# Nanobody mutations against an IS110-like transposase domain

The target is the transposase IS110-like N-terminal domain-containing protein from Capnocytophaga, possibly just one domain of it.

Target sequence: MSYVGVDISKDSFVVAFSSASKSKTITYQNDDKGIEKFINTLDKEQHHCVMEATGNYGVNLLYHLCEQEIKVSLINPKQSNFLSKMKLSTAKTDNKDARLLVEYGEKNES

Starting nanobody (numbered sequentially, as is the target): EVQLVESGGGVVQPGGSLRLSCVASRITIAGDPMAWYRQTPGNQRDWLATIFDEDFIYYADSVKGRFTVSRDNAKNTVYLQMNSLRPEDTALYYCRDADYNYWGQGTLVTVSS

Backbone model:
């Protein structure tokens, strides 16, 4: 099972894939075309998306992910903030980072 | 018309190796996520691996450590190196451009003693 962190914004979303090597991010447009491109890189048996449960910006993506039977875990801001604090040495405070969501999925796997 | 053409399939003994090629025409695949799938009769296509770039490749658990994906953008080609082949790897193998959702016609791999 490979986790995919998804950081949603109004006009785009950023994804990070769990990998054995260096994590990179890819940005997609937050519209039907960009969502389709993202979904074409996923496999329902192998991938599990992790997203923060926020606002309306992720509703369209979530609908399409569910329609394609891609497993999705929604986390609340409290859980995201806790993950950010565990990485205190960076002084990073943005708990919506797609890489943090991948780490959440990996650490809570079991 | 846009075409992805797989080649390199054939008959091989268990434990053997094959390298598949996927050559694109009328589309430039550089920068596109490219994937390999396989299909056995009566079943849906199984995802095997996706390459985003040379540092960003991921594999299905069933082939991890045995199969390697690479690309040569100058030749507009993606490769699948298959090692330690098993009878259960017998299938029709497809490549796919995930950005445009193009599929090849497939190349047959048969692993039998």
């Amino acid at each position: 099972m490979s986790y995919v962190g998804v950081d949603i914004s109004k006009d785009s979303f950023v994804v990070a894939f769990s990998s054995a090597s260096k994590s990179k991010t890819i940005t997609y447009q937050n519209d039907d075309k960009g969502i389709e491109k993202f979904i074409n890189t996923l496999d329902k048996e192998q991938h599990h998306c992790v997203m923060e449960a926020t606002g309306n910006y992720g509703v369209n993506l979530l609908y399409h992910l569910c329609e394609q039977e891609i497993k999705v875990s929604l986390i609340n801001p409290k859980q995201s903030n806790f993950l950010s604090k565990m990485k205190l040495s960076t002084a990073k405070t943005d708990n919506k980072d797609a890489r943090l969501l991948v780490e959440y999925g990996e650490k809570n796997e079991s | 018309e846009v075409q992805l053409v797989e080649s390199g399939g054939g008959v091989v003994q268990p434990g053997g190796s094959l390298r598949l090629s996927c050559v694109a025409s009328r589309i430039t695949i550089a920068g596109d996520p490219m994937a390999w799938y396989r299909q056995t009769p009566g079943n849906q296509r199984d995802w095997l691996a996706t390459i985003f770039d040379e540092d960003f490749i991921y594999y299905a658990d069933s082939v991890k450590g045995r199969f390697t994906v690479s690309r040569d953008n100058a030749k507009n080609t993606v490769y699948l190196q298959m090692n330690s082949l098993r009878p259960e790897d017998t299938a029709l193998y497809y490549c796919r451009d995930a950005d445009y959702n193009y599929w090849g016609q497939g190349t047959l791999v048969t692993v039998s003693s």

Every structure and outcome here was predicted computationally, and none has been tested in the lab.

## Step 1: D53S

Asp53, in the nanobody's CDR2, formed a salt bridge with Lys24 on a target loop. With serine there, predicted binding was reduced, and the starting design remained the baseline. The mutant could not be placed on the target with confidence. Serine is short and neutral, so losing the charge pair was the likely cost.

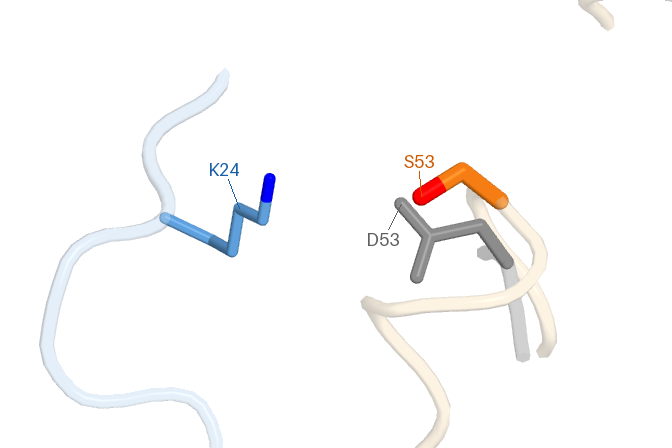
D53S beside target Lys24, with the old side chain in gray, the new one in orange and the target in blue. Dashes in these pictures mark polar contacts in a single prediction; a bond that most other predictions lack is treated as absent in the text.

## Step 2: D99S

Asp99 in CDR3 rested against Lys37 on a target helix. The serine mutant scored far below the baseline and was dropped. No reliable binding mode emerged. A negative charge near the lysine may have helped, although that modest contact hardly accounted for so large a loss.

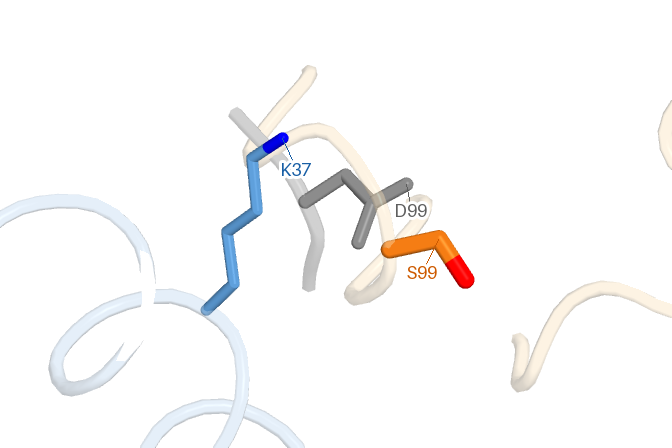
D99S shown with target Lys37.

## Step 3: P33A

Pro33 in CDR1 leaned on the target's helical Thr41. Alanine outperformed it in silico, and P33A became the baseline. Ala33 only grazed Thr41, while the binder's Phe56 picked up a contact with target Thr25. Removing the rigid proline ring may have let the neighboring CDR2 settle more closely against the target.

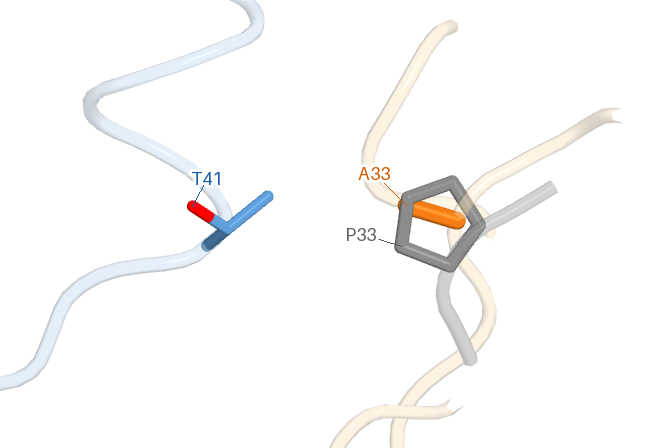
P33A next to target Thr41.

## Step 4: F52M

Phe52 in CDR2 sat against target Phe17, Ile26 and Thr41, a largely hydrophobic patch where strands meet the helix. Methionine was computed to be highly unfavorable and was not kept. The prediction gave no dependable complex. Methionine is hydrophobic too, but its flexible chain probably could not replace the broad, flat face of a ring.

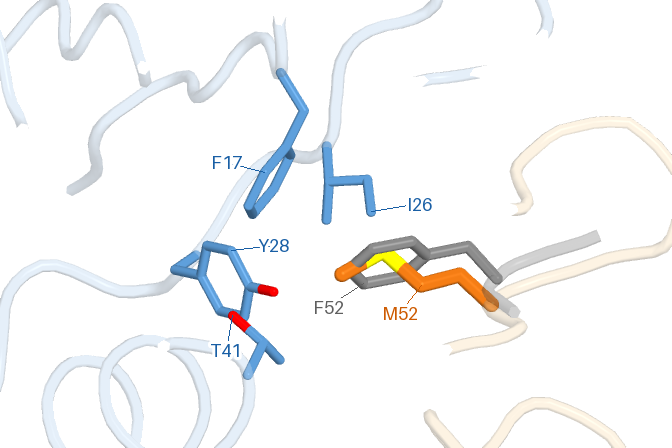
F52M among target Phe17, Ile26, Tyr28 and Thr41.

## Step 5: D99E

In the P33A baseline, CDR3's Asp99 only brushed target Lys37. Lengthening it to glutamate ranked far lower, so aspartate stayed. The nanobody's placement became uncertain. Since the charge was preserved, charge alone could not be the requirement. Aspartate may instead have helped to shape CDR3.

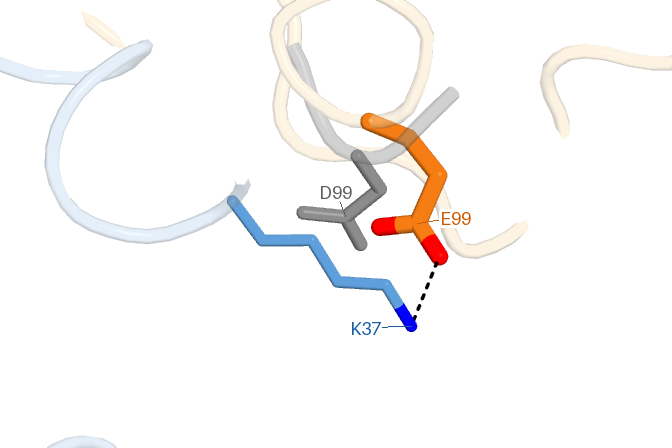
D99E near target Lys37.

## Step 6: A98H

Ala98 in CDR3 nestled against the target's helical Asn40 and hydrogen bonded to it through its own backbone. Histidine sharply reduced predicted binding and was discarded. There was no trustworthy pose to inspect. A backbone hydrogen bond needs the loop to approach closely, and an imidazole ring plausibly took up too much room.

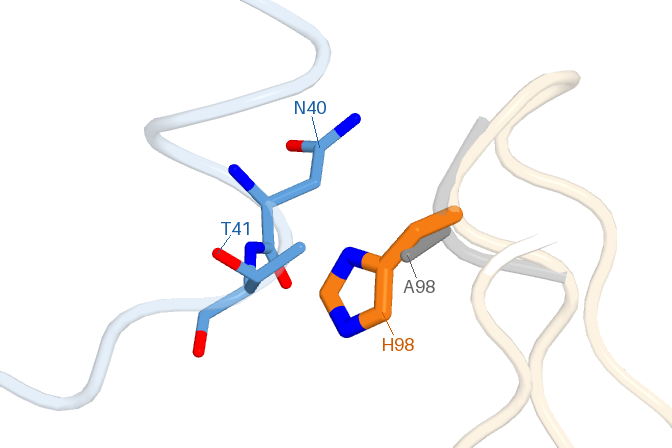
A98H laid onto the earlier design's pose, with target Asn40 and Thr41.

## Step 7: R96Y

Arg96 in CDR3 lay along target Asn40, hydrogen bonding to both its side chain and its backbone. The tyrosine mutant underperformed badly in silico, leaving the baseline as it was. It found no well-defined position on the target. Arginine offers several hydrogen bond donors on a long, flexible arm, which one hydroxyl on a stiff ring presumably could not imitate.

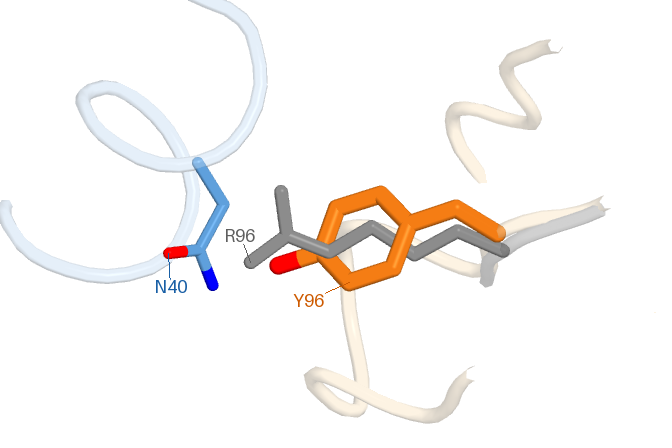
R96Y facing target Asn40.

## Step 8: D53E

This mutation lengthened Asp53, the CDR2 partner of target Lys24, while keeping its charge. Predicted binding was essentially unchanged, and the baseline kept aspartate. Glu53 made the same salt bridge. Taken with D53S, this suggested that the charge mattered more than the exact reach, perhaps because a flexible lysine can adjust to either acid.

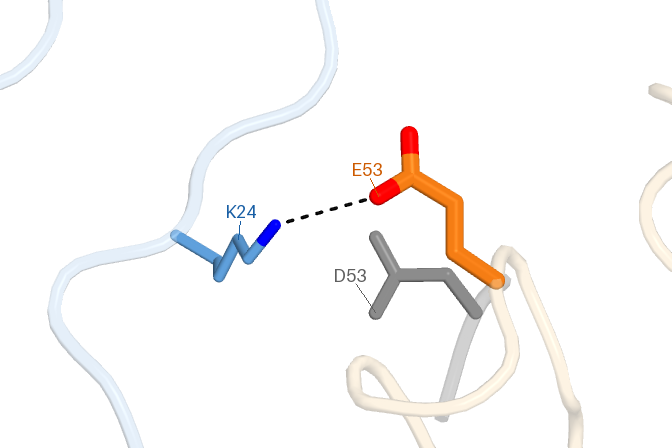
D53E with target Lys24.

## Step 9: F56W

Phe56 in CDR2 was surrounded by target Phe17 and Ile26 on the strands and Ala20, Lys24 and Thr25 in the loop between them. Tryptophan scored far below it and was rejected. The modelled complex was too uncertain to read contacts from. The site probably fitted a phenyl ring closely and could not accept a differently shaped one.

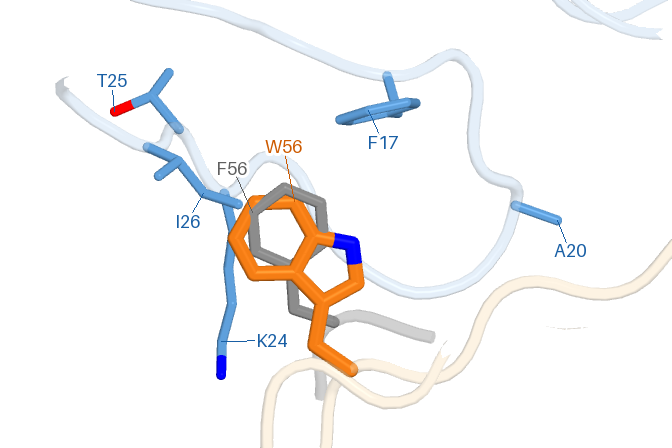
F56W amid target Phe17, Ala20, Lys24, Thr25 and Ile26.

## Step 10: D55Y

Asp55 in CDR2 made only glancing contact with Ser21 and Lys24 in the target loop. Putting tyrosine there was computed to be very unfavorable, and the baseline stood. No convincing docked arrangement was found. The mutation removed a negative charge near Lys24 and added bulk to the CDR2 turn, and either could have been responsible.

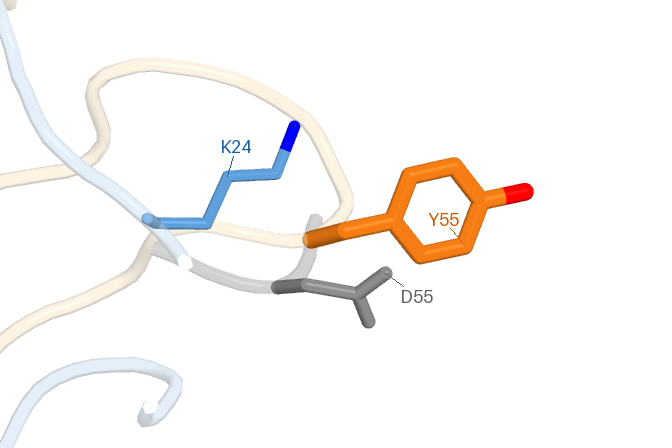
D55Y close to target Lys24.

## Step 11: D99Y

Here CDR3's Asp99, still at the fringe of target Lys37, became a large aromatic residue. The mutant ranked far lower and was set aside. Its binding mode was unresolved. Smaller, longer and aromatic replacements had now all fared poorly, which pointed to aspartate's particular geometry more than to its faint target contact.

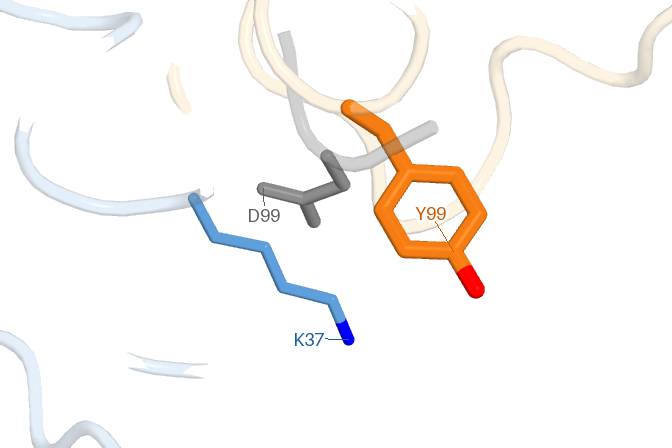
D99Y alongside target Lys37.

## Step 12: I57L

Ile57 in CDR2 just reached Ser19 in the target loop. Leucine improved predicted binding, making P33A+I57L the baseline. Leu57 lightly touched Ser19 and Ala20, too small a difference to explain the gain. Moving the side chain's branch point away from the backbone may have eased the local conformation.

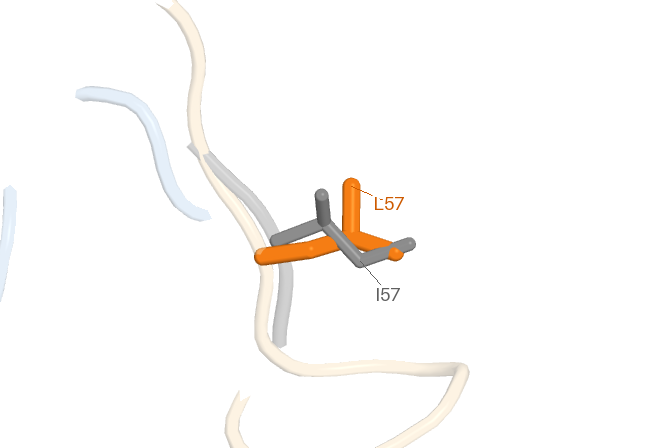
I57L, with no target residue near enough to be drawn.

## Step 13: F56L

Phe56 of CDR2, still bedded among target Phe17, Ala20, Lys24, Thr25 and Ile26, was changed to a smaller aliphatic residue. Leucine underperformed by a wide margin in silico and was not carried forward.

Leu56 retained only Lys24 and Ile26. Elsewhere, the binder's Tyr58 lost its hydrogen bond to the target's Thr41 backbone and its contact with His47, and framework Asp61 lost its backbone hydrogen bond to target Gln46. With both larger and smaller replacements faring poorly, phenylalanine seemed to provide the fit that positioned the rest of this face.

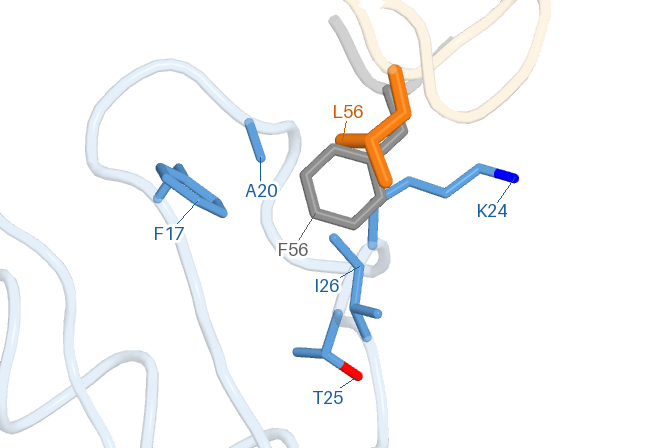
F56L within the site formed by target Phe17, Ala20, Lys24, Thr25 and Ile26.

## Step 14: D99E

Glutamate was tried again in CDR3, now on P33A+I57L, where Asp99 lay against target Lys37. It scored far below the baseline, so aspartate was retained. This time Glu99 kept the contact and even formed a salt bridge with Lys37. The contacts therefore did not explain the loss, though a role for aspartate in loop shape remained plausible. An extra salt bridge in a model need not make a better design.

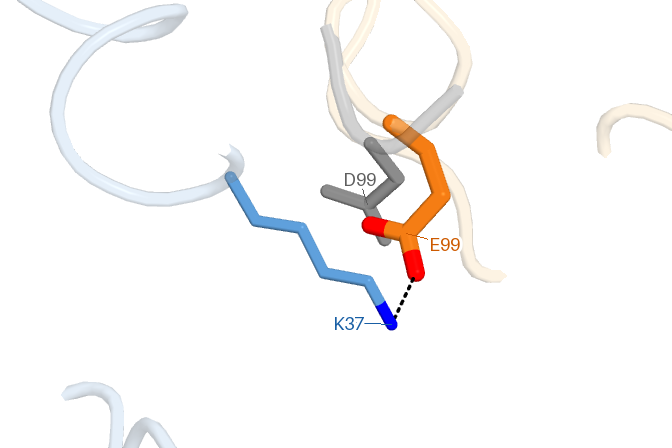
D99E on the P33A+I57L background, with target Lys37.

## Step 15: Y58D

Tyr58 in CDR2 touched target Phe17, Ser19 and His47 and hydrogen bonded to the backbone of Thr41. Aspartate greatly improved predicted binding, and the baseline became P33A+I57L+Y58D.

Asp58 gave up Phe17 and Thr41, but stayed against Ser19 and formed hydrogen bonds to both Ser19 and His47. Serine and histidine can each donate to a carboxylate, so a compact acceptor probably suited this polar spot better than a bulky ring. The smaller residue may also have allowed a closer approach.

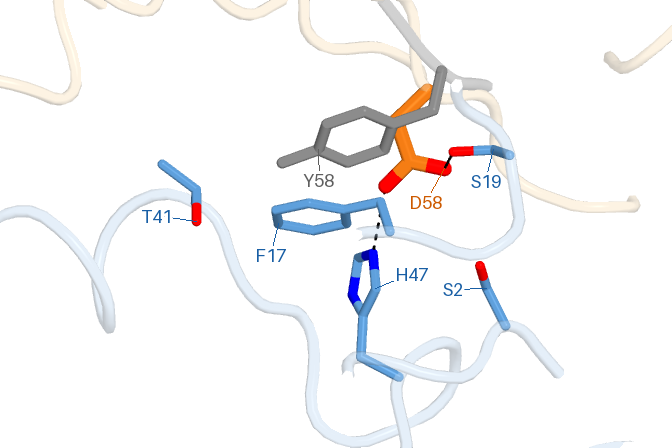
Y58D with target Ser2, Phe17, Ser19, Thr41 and His47.

## Step 16: R96I

Arg96 in CDR3 still held target Asn40 through hydrogen bonds to its side chain and backbone. The isoleucine mutant ranked lower and was not adopted. Ile96 made no consistent contact with the target. As with tyrosine, the likely problem was the loss of arginine's combination of reach and hydrogen bond donors.

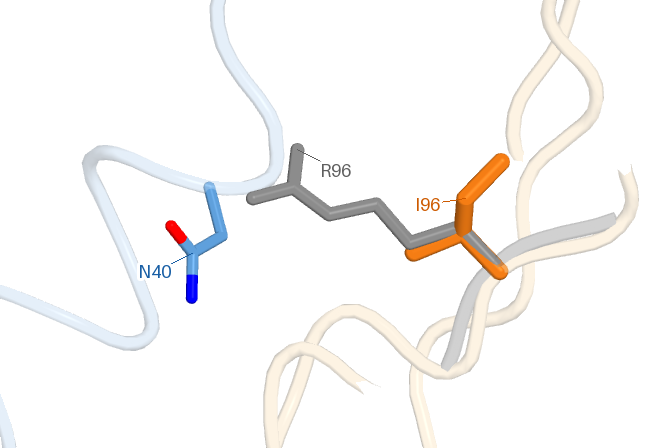
R96I opposite target Asn40.

## The final design and what the target wants

The best design was P33A+I57L+Y58D, which ranked far above the starting nanobody and had a confidently predicted interface.

Final sequence: EVQLVESGGGVVQPGGSLRLSCVASRITIAGDAMAWYRQTPGNQRDWLATIFDEDFLDYADSVKGRFTVSRDNAKNTVYLQMNSLRPEDTALYYCRDADYNYWGQGTLVTVSS

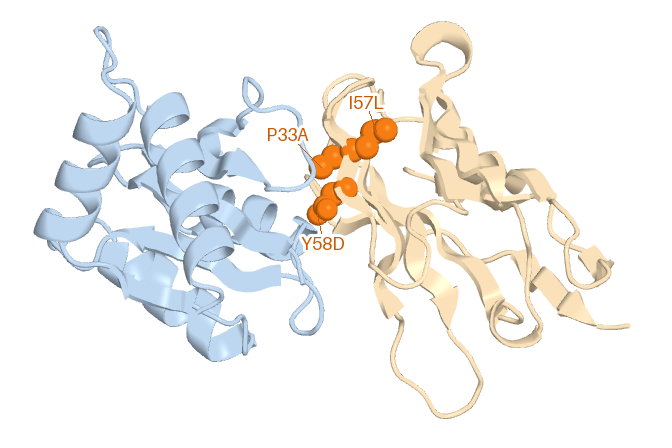
The whole final complex, with the target in pale blue, the nanobody in pale orange and the mutated side chains as orange spheres.

The predictions favored a hydrophobic CDR2 core with polar contacts around it. Phenylalanine was preferred at binder positions 52 and 56, covering target Phe17 and Ile26. Target Lys24 favored acids, forming salt bridges with Asp53 and Asp55 in the final model, and glutamate served about equally at 53. Position 58 did best with a small acid that hydrogen bonded to target Ser19 and His47. Leucine was preferred at 57, whose backbone bonded to Ser19, and alanine over proline at 33.

In CDR3, the models favored Arg96 and a small Ala98 to hold target Asn40, plus aspartate at 99 even though it was not among the final design's main contacts. Framework Trp47, Ala60 and Asp61 completed the interface, all touching target Gln46, but were never varied.

The changes to avoid, according to these predictions, were replacing either core phenylalanine, removing the charge at 53, adding a ring at 55 or 98, and substituting Arg96 or Asp99, even with a residue as similar as glutamate is to aspartate.